Engineer: This site on bacterial large ribosomal subunit protein bL21 mixes lysines and acidic side chains with small nonpolar patches, spread over strands and loops. A binder has to cover the nonpolar parts without leaving a charge buried and unpaired.

The target sequence is: MATKKKEITTAVAVIELGGKQFIVKEGDKVESEKLAAKEGDTITVKEVLLVNDGVETKVGTPYIEGASVSLKYDREALGEKVEIRKYKAKSRYRRTTGHRQTKSHLTVTGISLK

The starting binder, a nanobody, is: QVQLQESGGGLVQAGGSLRLSCTTSGFTDDRYTMSWFRQAPGEEREFVGAIKGYSGFTDYADSVKGRFTISRDNAKNTFYLQMNSLKTEDTAVYYCAKLNEDIFIENEEIYDYWGQGTQVTVSS

Co-folded model of the target and the binder:
């Protein structure tokens, strides 16, 4: 018997990527820790903890067998800059502190079960 | 330093089975993906399958799914590619490769380390 994967376009999944969990649906943008990939690469995540297909919810222990999420690697970019300002006397003290880390930007292209 | 060495290639009849080995050294943690690629004469190298270091999850190209299985033996620092129901289209040089990321990606360009390859020939 041939087994065919189902693409579920209305589903919501929870995945594990880069040590963090994300709630995703097709079309969502994901900002993860830096991954080694090139623009246009497809990344497949099999660490799927939960899928809701609009009818029922499947919960993994910890991962759902046969589930996967596909993402397209969009680009590598610096994350949001965090500015920390300290104010004392107006005219005598001005300081701006910034911190950024390299992040990977991805787009969810599909959620699949078995 | 990371080193990869393939072995187990040879001549096999169509429908037969063969197991390739990739002996490794220099792995310092489980944050990696080990993949098999193959290249037929005159063709581009193509992804065959992969196994993640930490989770042990595997993924396979559609052309080999259900016929090929990747496994590992940590005591021997060796990964295996078990090839069943071999077809003449499976004839190629097979390479193992290591990615210093724990992700499934088929793009060969991002892989950090490569073995020298082992020839598999499937005759009809």
């Amino acid at each position: 018997m041939a087994t065919k994967k189902k693409e579920i376009t209305t589903a919501v999944a929870v995945i594990e990527l880069g040590g963090k969990q994300f709630i995703v649906k097709e079309g969502d943008k994901v900002e993860s820790e830096k991954l080694a990939a090139k623009e246009g690469d497809t990344i497949t995540v099999k660490e799927v903890l939960l899928v809701n297909d609009g009818v029922e919810t499947k919960v993994g222990t910890p991962y759902i067998e046969g589930a996967s999420v596909s993402l397209k690697y969009d680009r590598e970019a610096l994350g949001e800059k965090v500015e920390i300002r300290k104010y004392k006397a107006k005219s005598r003290y001005r300081r701006t502190t910034g911190h950024r880390q390299t992040k990977s930007h991805l787009t969810v292209t599909g959620i699949s079960l078995k | 330093q990371v080193q990869l060495q393939e072995s187990g290639g040879g001549l096999v009849q169509a429908g037969g089975s063969l197991r390739l080995s990739c002996t490794t050294s220099g792995f310092t943690d489980d944050r990696y993906t080990m993949s098999w690629f193959r290249q037929a004469p005159g063709e581009e190298r193509e992804f065959v399958g992969a196994i993640k270091g930490y989770s042990g999850f595997t993924d396979y190209a559609d052309s080999v799914k259900g016929r090929f299985t990747i496994s590992r033996d940590n005591a021997k620092n060796t990964f295996y590619l078990q090839m069943n129901s071999l077809k003449t289209e499976d004839t190629a040089v097979y390479y193992c490769a290591k990615l210093n990321e724990d992700i499934f990606i088929e793009n060969e360009e991002i892989y950090d380390y490569w073995g020298q390859g082992t020839q598999v020939t499937v005759s009809s």

How do the two meet?

Analyst: Every structure and effect here is a prediction, and none comes from a binding measurement. Residues are numbered sequentially along each chain, not by an antibody scheme.

In the binder's CDR2 loop, Lys52 forms a salt bridge with target Glu47, and Asp59 forms one with target Lys46. Thr58 makes a backbone hydrogen bond to that lysine, and Phe57 rests on target Lys46, Glu47 and Tyr63. In CDR3, Glu101 lies against target Leu35 and Ala36, while Ile103 and Phe104 follow the strand carrying target Ile43 and Thr44. The binder's Ile105, Asn107, Glu109 and Ile110 together cover target Ala37, Lys38 and Asp41.

Engineer: Take that as the working design, against which each variant is compared until one beats it. What does mutating the binder's Glu109 to Tyr do?

Analyst: Predicted binding is much weaker, so Glu109 stays. This CDR3 glutamate forms a salt bridge with Lys38 in a target loop, and a neutral, bulky tyrosine cannot supply that charge. The lost pairing is a plausible cause, but the variant cannot be placed reliably on the target, so its contacts are unknown.

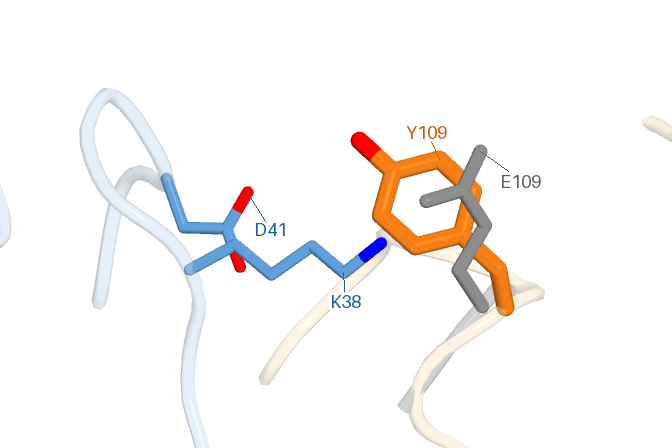
Glu109 to Tyr is laid onto the earlier design's pose near target Lys38 and Asp41, with the old side chain gray, the new one orange and target residues blue. In every panel, a dashed line is a polar contact in that particular model; only those that persist from model to model count as bonds in the text.

Engineer: What about its neighbour, Ile110 to Ser?

Analyst: That mutation is predicted to be strongly deleterious and is dropped. Ile110 sits against target Ala37, whose methyl side chain suits a nonpolar partner. Serine is small and polar, so it probably gives up that hydrophobic cover, although the variant's position is too uncertain to show this.

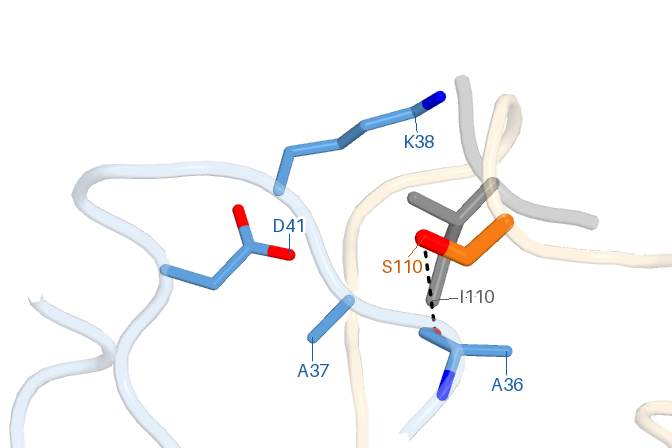
Ile110 to Ser is shown with target Ala36, Ala37, Lys38 and Asp41.

Engineer: In CDR2, how does Ser55 to Asn fare?

Analyst: The modelled interaction gets much stronger, and Asn55 enters the working design. Serine only grazes target Glu47, whereas asparagine makes a hydrogen bond to it. The longer side chain apparently brings an amide donor within reach of the carboxylate, giving it a second polar partner alongside the binder's Lys52.

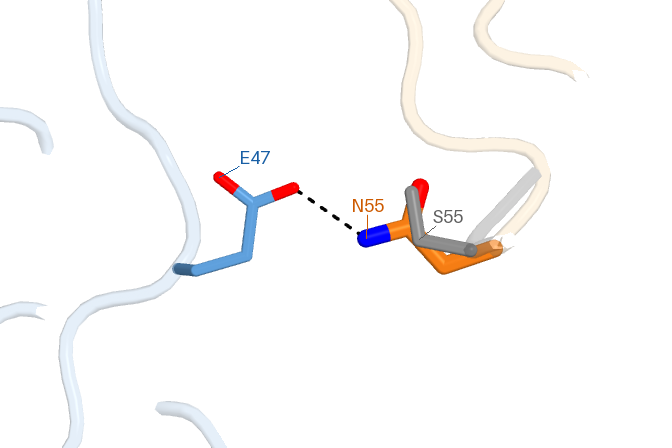
Ser55 to Asn is shown beside target Glu47.

Engineer: And Phe57 to Leu, in the same loop?

Analyst: It is predicted to strengthen binding, so the working design now carries both Asn55 and Leu57. Leucine touches the same target residues as phenylalanine: Lys46, Glu47 and Tyr63. Elsewhere, the binder's Lys52 settles against target Glu47, while its Ile105 loses a contact with target Ile43. The smaller side chain may let CDR2 fit more closely around the glutamate, but that is an inference.

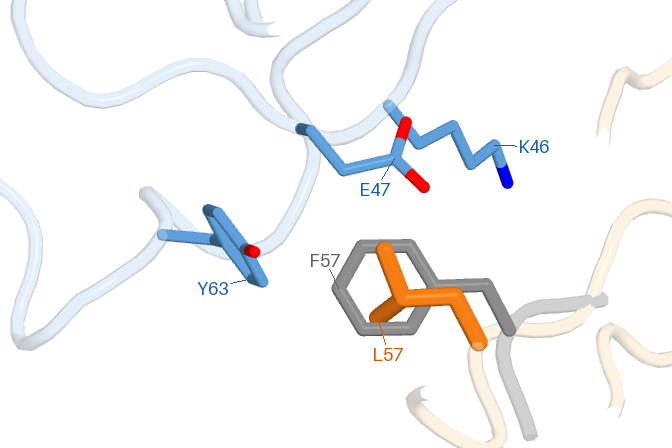
Phe57 to Leu is shown among target Lys46, Glu47 and Tyr63.

Engineer: What happens with Ile110 to Val?

Analyst: Predicted binding is about the same, and isoleucine is retained. In the current working design Ile110 lies against target Ala36, and valine touches both Ala36 and Ala37. Taken with the serine variant, this suggests that nonpolar character matters more than exact length beside these alanines.

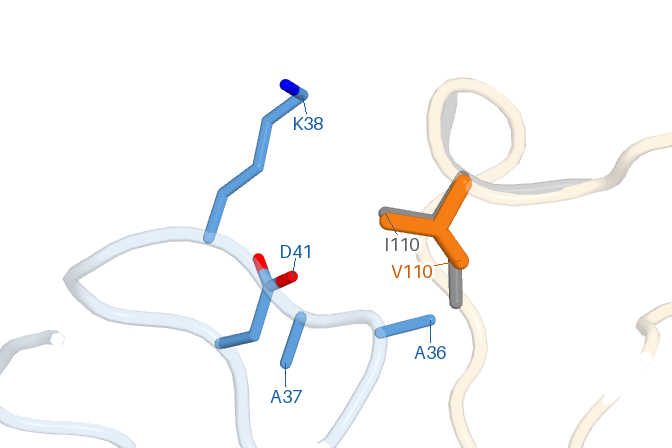
Ile110 to Val appears with target Ala36, Ala37, Lys38 and Asp41.

Engineer: What does Asp59 to Tyr do in CDR2?

Analyst: It is predicted to be neutral, so Asp59 stays. Aspartate lies along target Lys46 and pairs with its charge. Tyrosine gives up the salt bridge but still touches Lys46 and also reaches target Thr44. Either the added contact compensates, or the salt bridge contributes little to begin with.

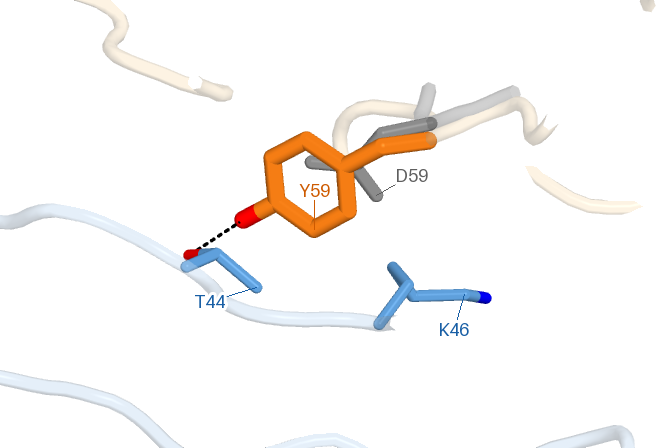
Asp59 to Tyr is shown with target Thr44 and Lys46.

Engineer: In CDR3, what about Phe104 to Leu?

Analyst: The modelled interaction gets much weaker, and the mutation is not kept. Both residues make a backbone-to-backbone hydrogen bond with target Thr44 and rest on Thr44 and Lys46. The binder's Ile110 even gains a contact with target Lys38, so the contacts do not explain the drop. A flat ring may fit this surface better than a branched chain, even though the same substitution is favorable at position 57.

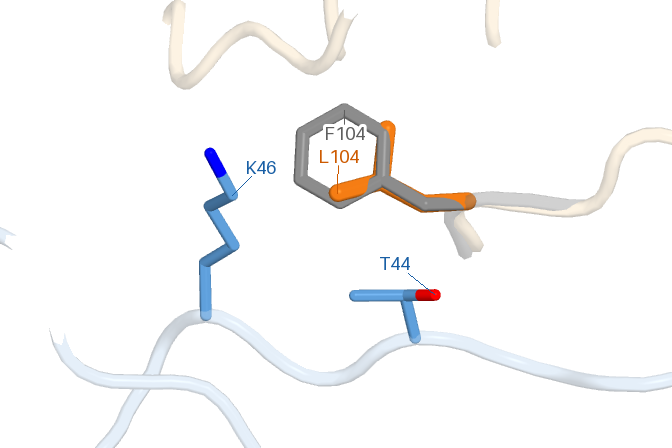
Phe104 to Leu is shown against target Thr44 and Lys46.

Engineer: How does Asn107 to Asp compare?

Analyst: Predicted binding is essentially unchanged, and Asn107 remains. This CDR3 asparagine touches target Asp41 and hydrogen bonds to it. Aspartate keeps the touch but loses the hydrogen bond, forming a salt bridge with target Lys38 while placing its negative charge near that of Asp41. The binder's Ile110 also reaches that lysine. With opposite target charges so close together, the gains and penalties probably cancel.

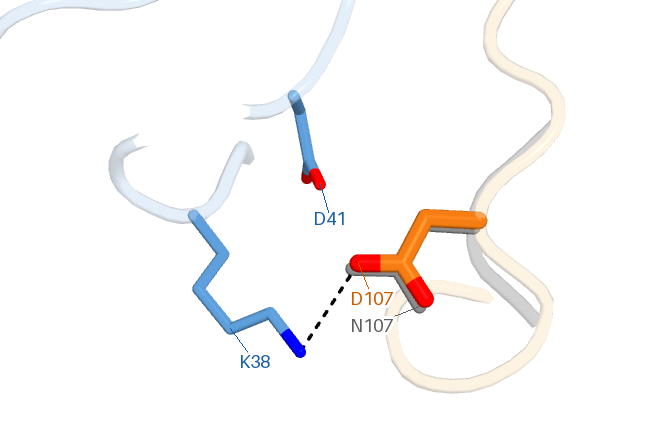
Asn107 to Asp is shown near target Lys38 and Asp41.

Engineer: What is the result for Phe104 to Pro?

Analyst: It is predicted to weaken binding greatly, so phenylalanine stays. No dependable bound arrangement emerges for this variant. Proline lacks a backbone NH and restricts the chain's shape, so it could disrupt the backbone pairing with target Thr44, besides removing the ring that covers Thr44 and Lys46.

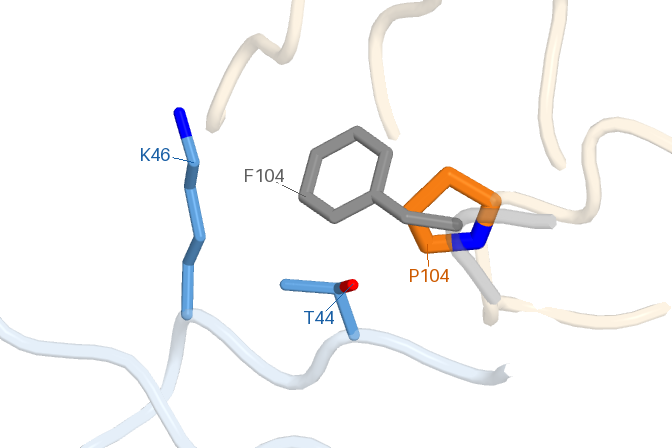
Phe104 to Pro appears with target Thr44 and Lys46.

Engineer: Back in CDR2, what about Lys52 to Ser?

Analyst: Predicted binding is far weaker, and Lys52 is kept. Lysine lies against target Glu47 and forms a salt bridge with it, while serine makes no consistent contact with the target. Serine has neither the reach nor the charge, and the binder's Asn55 apparently cannot make up for that.

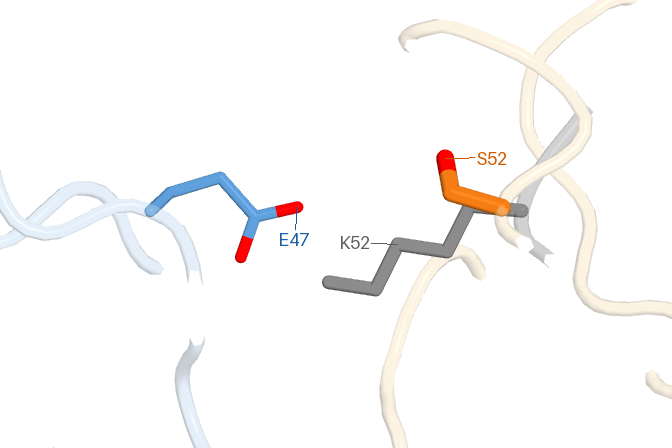
Lys52 to Ser is shown beside target Glu47.

Engineer: And Asp59 to Gln?

Analyst: The modelled interaction holds roughly level, leaving the working design as it is. Glutamine loses the salt bridge to target Lys46 but stays against that residue, and it touches and hydrogen bonds to target Thr44. As with tyrosine, a neutral side chain seems to serve as well as a negative one.

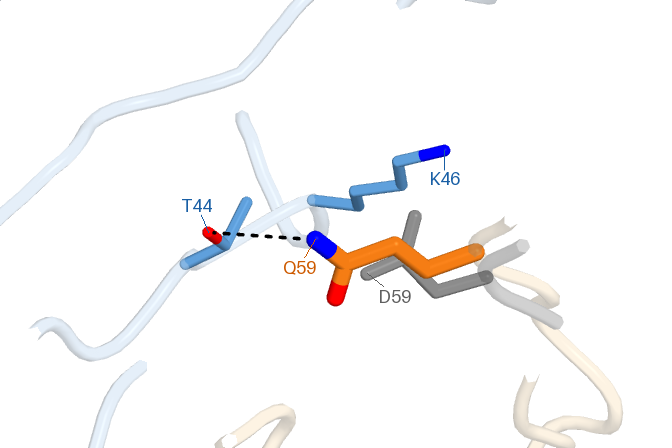
Asp59 to Gln is shown near target Thr44 and Lys46.

Engineer: What does Ile103 to Pro do in CDR3?

Analyst: This mutation is predicted to be highly deleterious and is set aside. Isoleucine rests on target Ile43. Proline touches Ile43 as well as target Leu17 and Leu35, and the binder's Ile105 also reaches Ile43, so lost partners do not account for the result. Proline may strain the backbone just beside the pairing between binder Phe104 and target Thr44. Touching more residues need not mean fitting better.

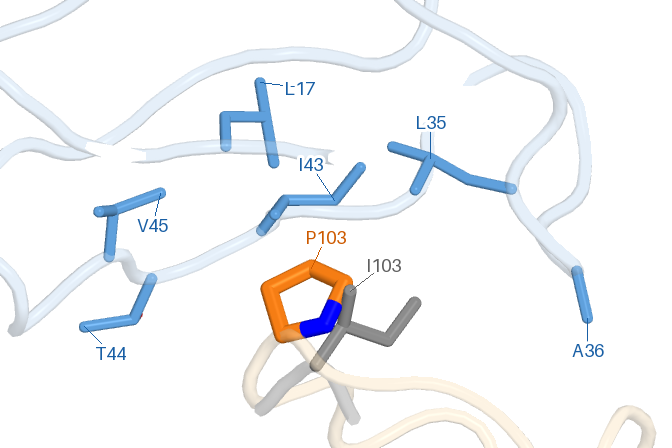
Ile103 to Pro is shown with target Leu17, Leu35, Ala36, Ile43, Thr44 and Val45.

Engineer: How does Phe104 to Ile fare?

Analyst: Predicted binding is weaker, so Phe104 remains. Isoleucine preserves the backbone hydrogen bond and the contact with target Thr44, but no longer reaches target Lys46. The binder's Thr58 also loses its backbone hydrogen bond to that lysine. New contacts from binder Ile103 to target Leu35, and from binder Ile105 to target Ile43, apparently fail to offset the missing ring.

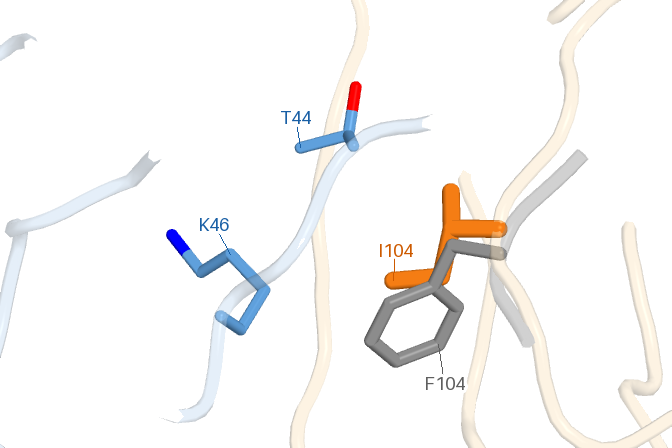
Phe104 to Ile is shown beside target Thr44 and Lys46.

Engineer: What about Asp59 to Asn?

Analyst: It is predicted to be neutral, and aspartate is retained. Asparagine has nearly the same shape without the charge. It still lies against target Lys46, losing the salt bridge and gaining nothing in exchange. That suggests the bridge adds little net benefit, perhaps because its attraction barely repays the cost of taking water away from the charges.

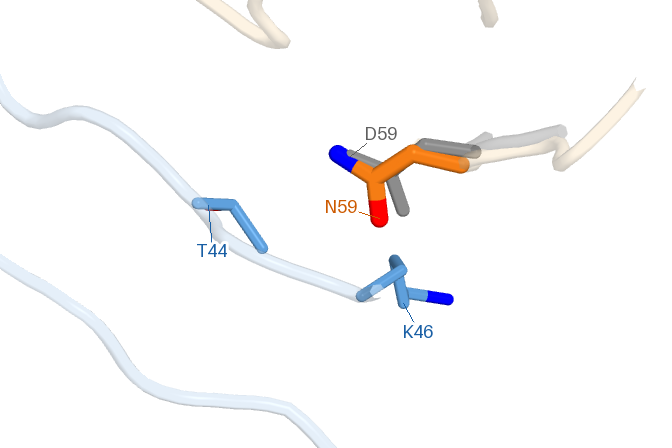
Asp59 to Asn appears with target Thr44 and Lys46.

Engineer: What happens with Lys52 to Gly?

Analyst: The modelled interaction gets far weaker, and lysine stays. Glycine has no lasting contact with the target, so the salt bridge to Glu47 disappears, and binder Thr58 loses its hydrogen bond to target Lys46. The binder's Asn55, Ile103 and Ile105 gain contacts with target Glu47, Leu35 and Ile43, respectively. Glycine may loosen the loop, but since serine also does badly, losing lysine's hold on Glu47 is the simpler explanation.

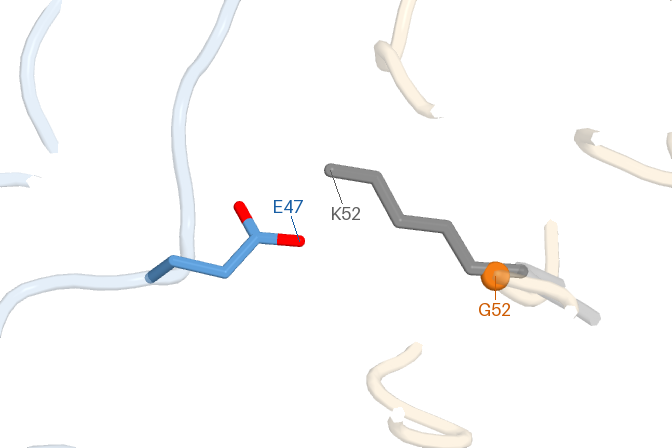
Lys52 to Gly is shown near target Glu47.

Engineer: And Phe104 to Met?

Analyst: That is predicted to weaken binding sharply and is not carried forward. Methionine keeps the backbone bond to target Thr44 and touches both Thr44 and Lys46, but binder Thr58 loses its hydrogen bond to Lys46. That loss cannot explain every result here, because the leucine variant does poorly without it. What all the replacements lack is the aromatic ring, so its breadth and rigidity are the likelier requirement.

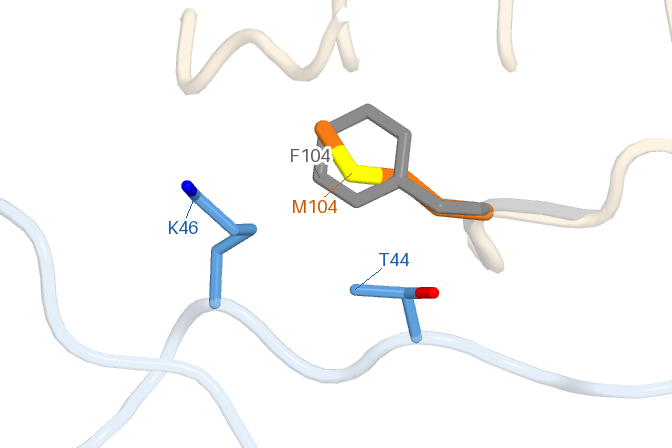
Phe104 to Met is shown against target Thr44 and Lys46.

Engineer: Which design comes out best overall?

Analyst: The one with Ser55 to Asn and Phe57 to Leu. Its predicted binding is much stronger than that of the starting nanobody, and its interface is modelled with confidence.

Its sequence is: QVQLQESGGGLVQAGGSLRLSCTTSGFTDDRYTMSWFRQAPGEEREFVGAIKGYNGLTDYADSVKGRFTISRDNAKNTFYLQMNSLKTEDTAVYYCAKLNEDIFIENEEIYDYWGQGTQVTVSS

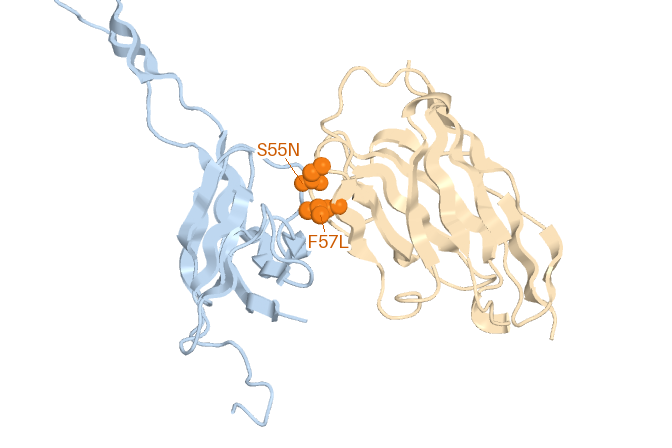
The whole final complex is shown with the target pale blue, the binder pale orange, and the changed side chains, Asn55 and Leu57, as orange spheres.

Engineer: So what does this target want from a binder?

Analyst: Around target Glu47, the predictions favor a long, positive side chain at binder position 52 and a hydrogen bond donor with enough reach at 55, here lysine and asparagine. Nearby, they prefer leucine to phenylalanine at 57. Along the target strand, they favor Ile103 on target Ile43 and an aromatic Phe104 over target Thr44 and Lys46, with its backbone paired to Thr44. At the target loop from Ala36 to Lys38, they favor a negative Glu109 and a nonpolar isoleucine or valine at 110.

Binder position 59 accepts aspartate, asparagine, glutamine or tyrosine, and 107 accepts asparagine or aspartate, so a salt bridge in a model is not necessarily an important one. The predictions argue against shortening Lys52, putting tyrosine at 109 or serine at 110, introducing proline at 103 or 104, and trading the Phe104 ring for a nonaromatic side chain.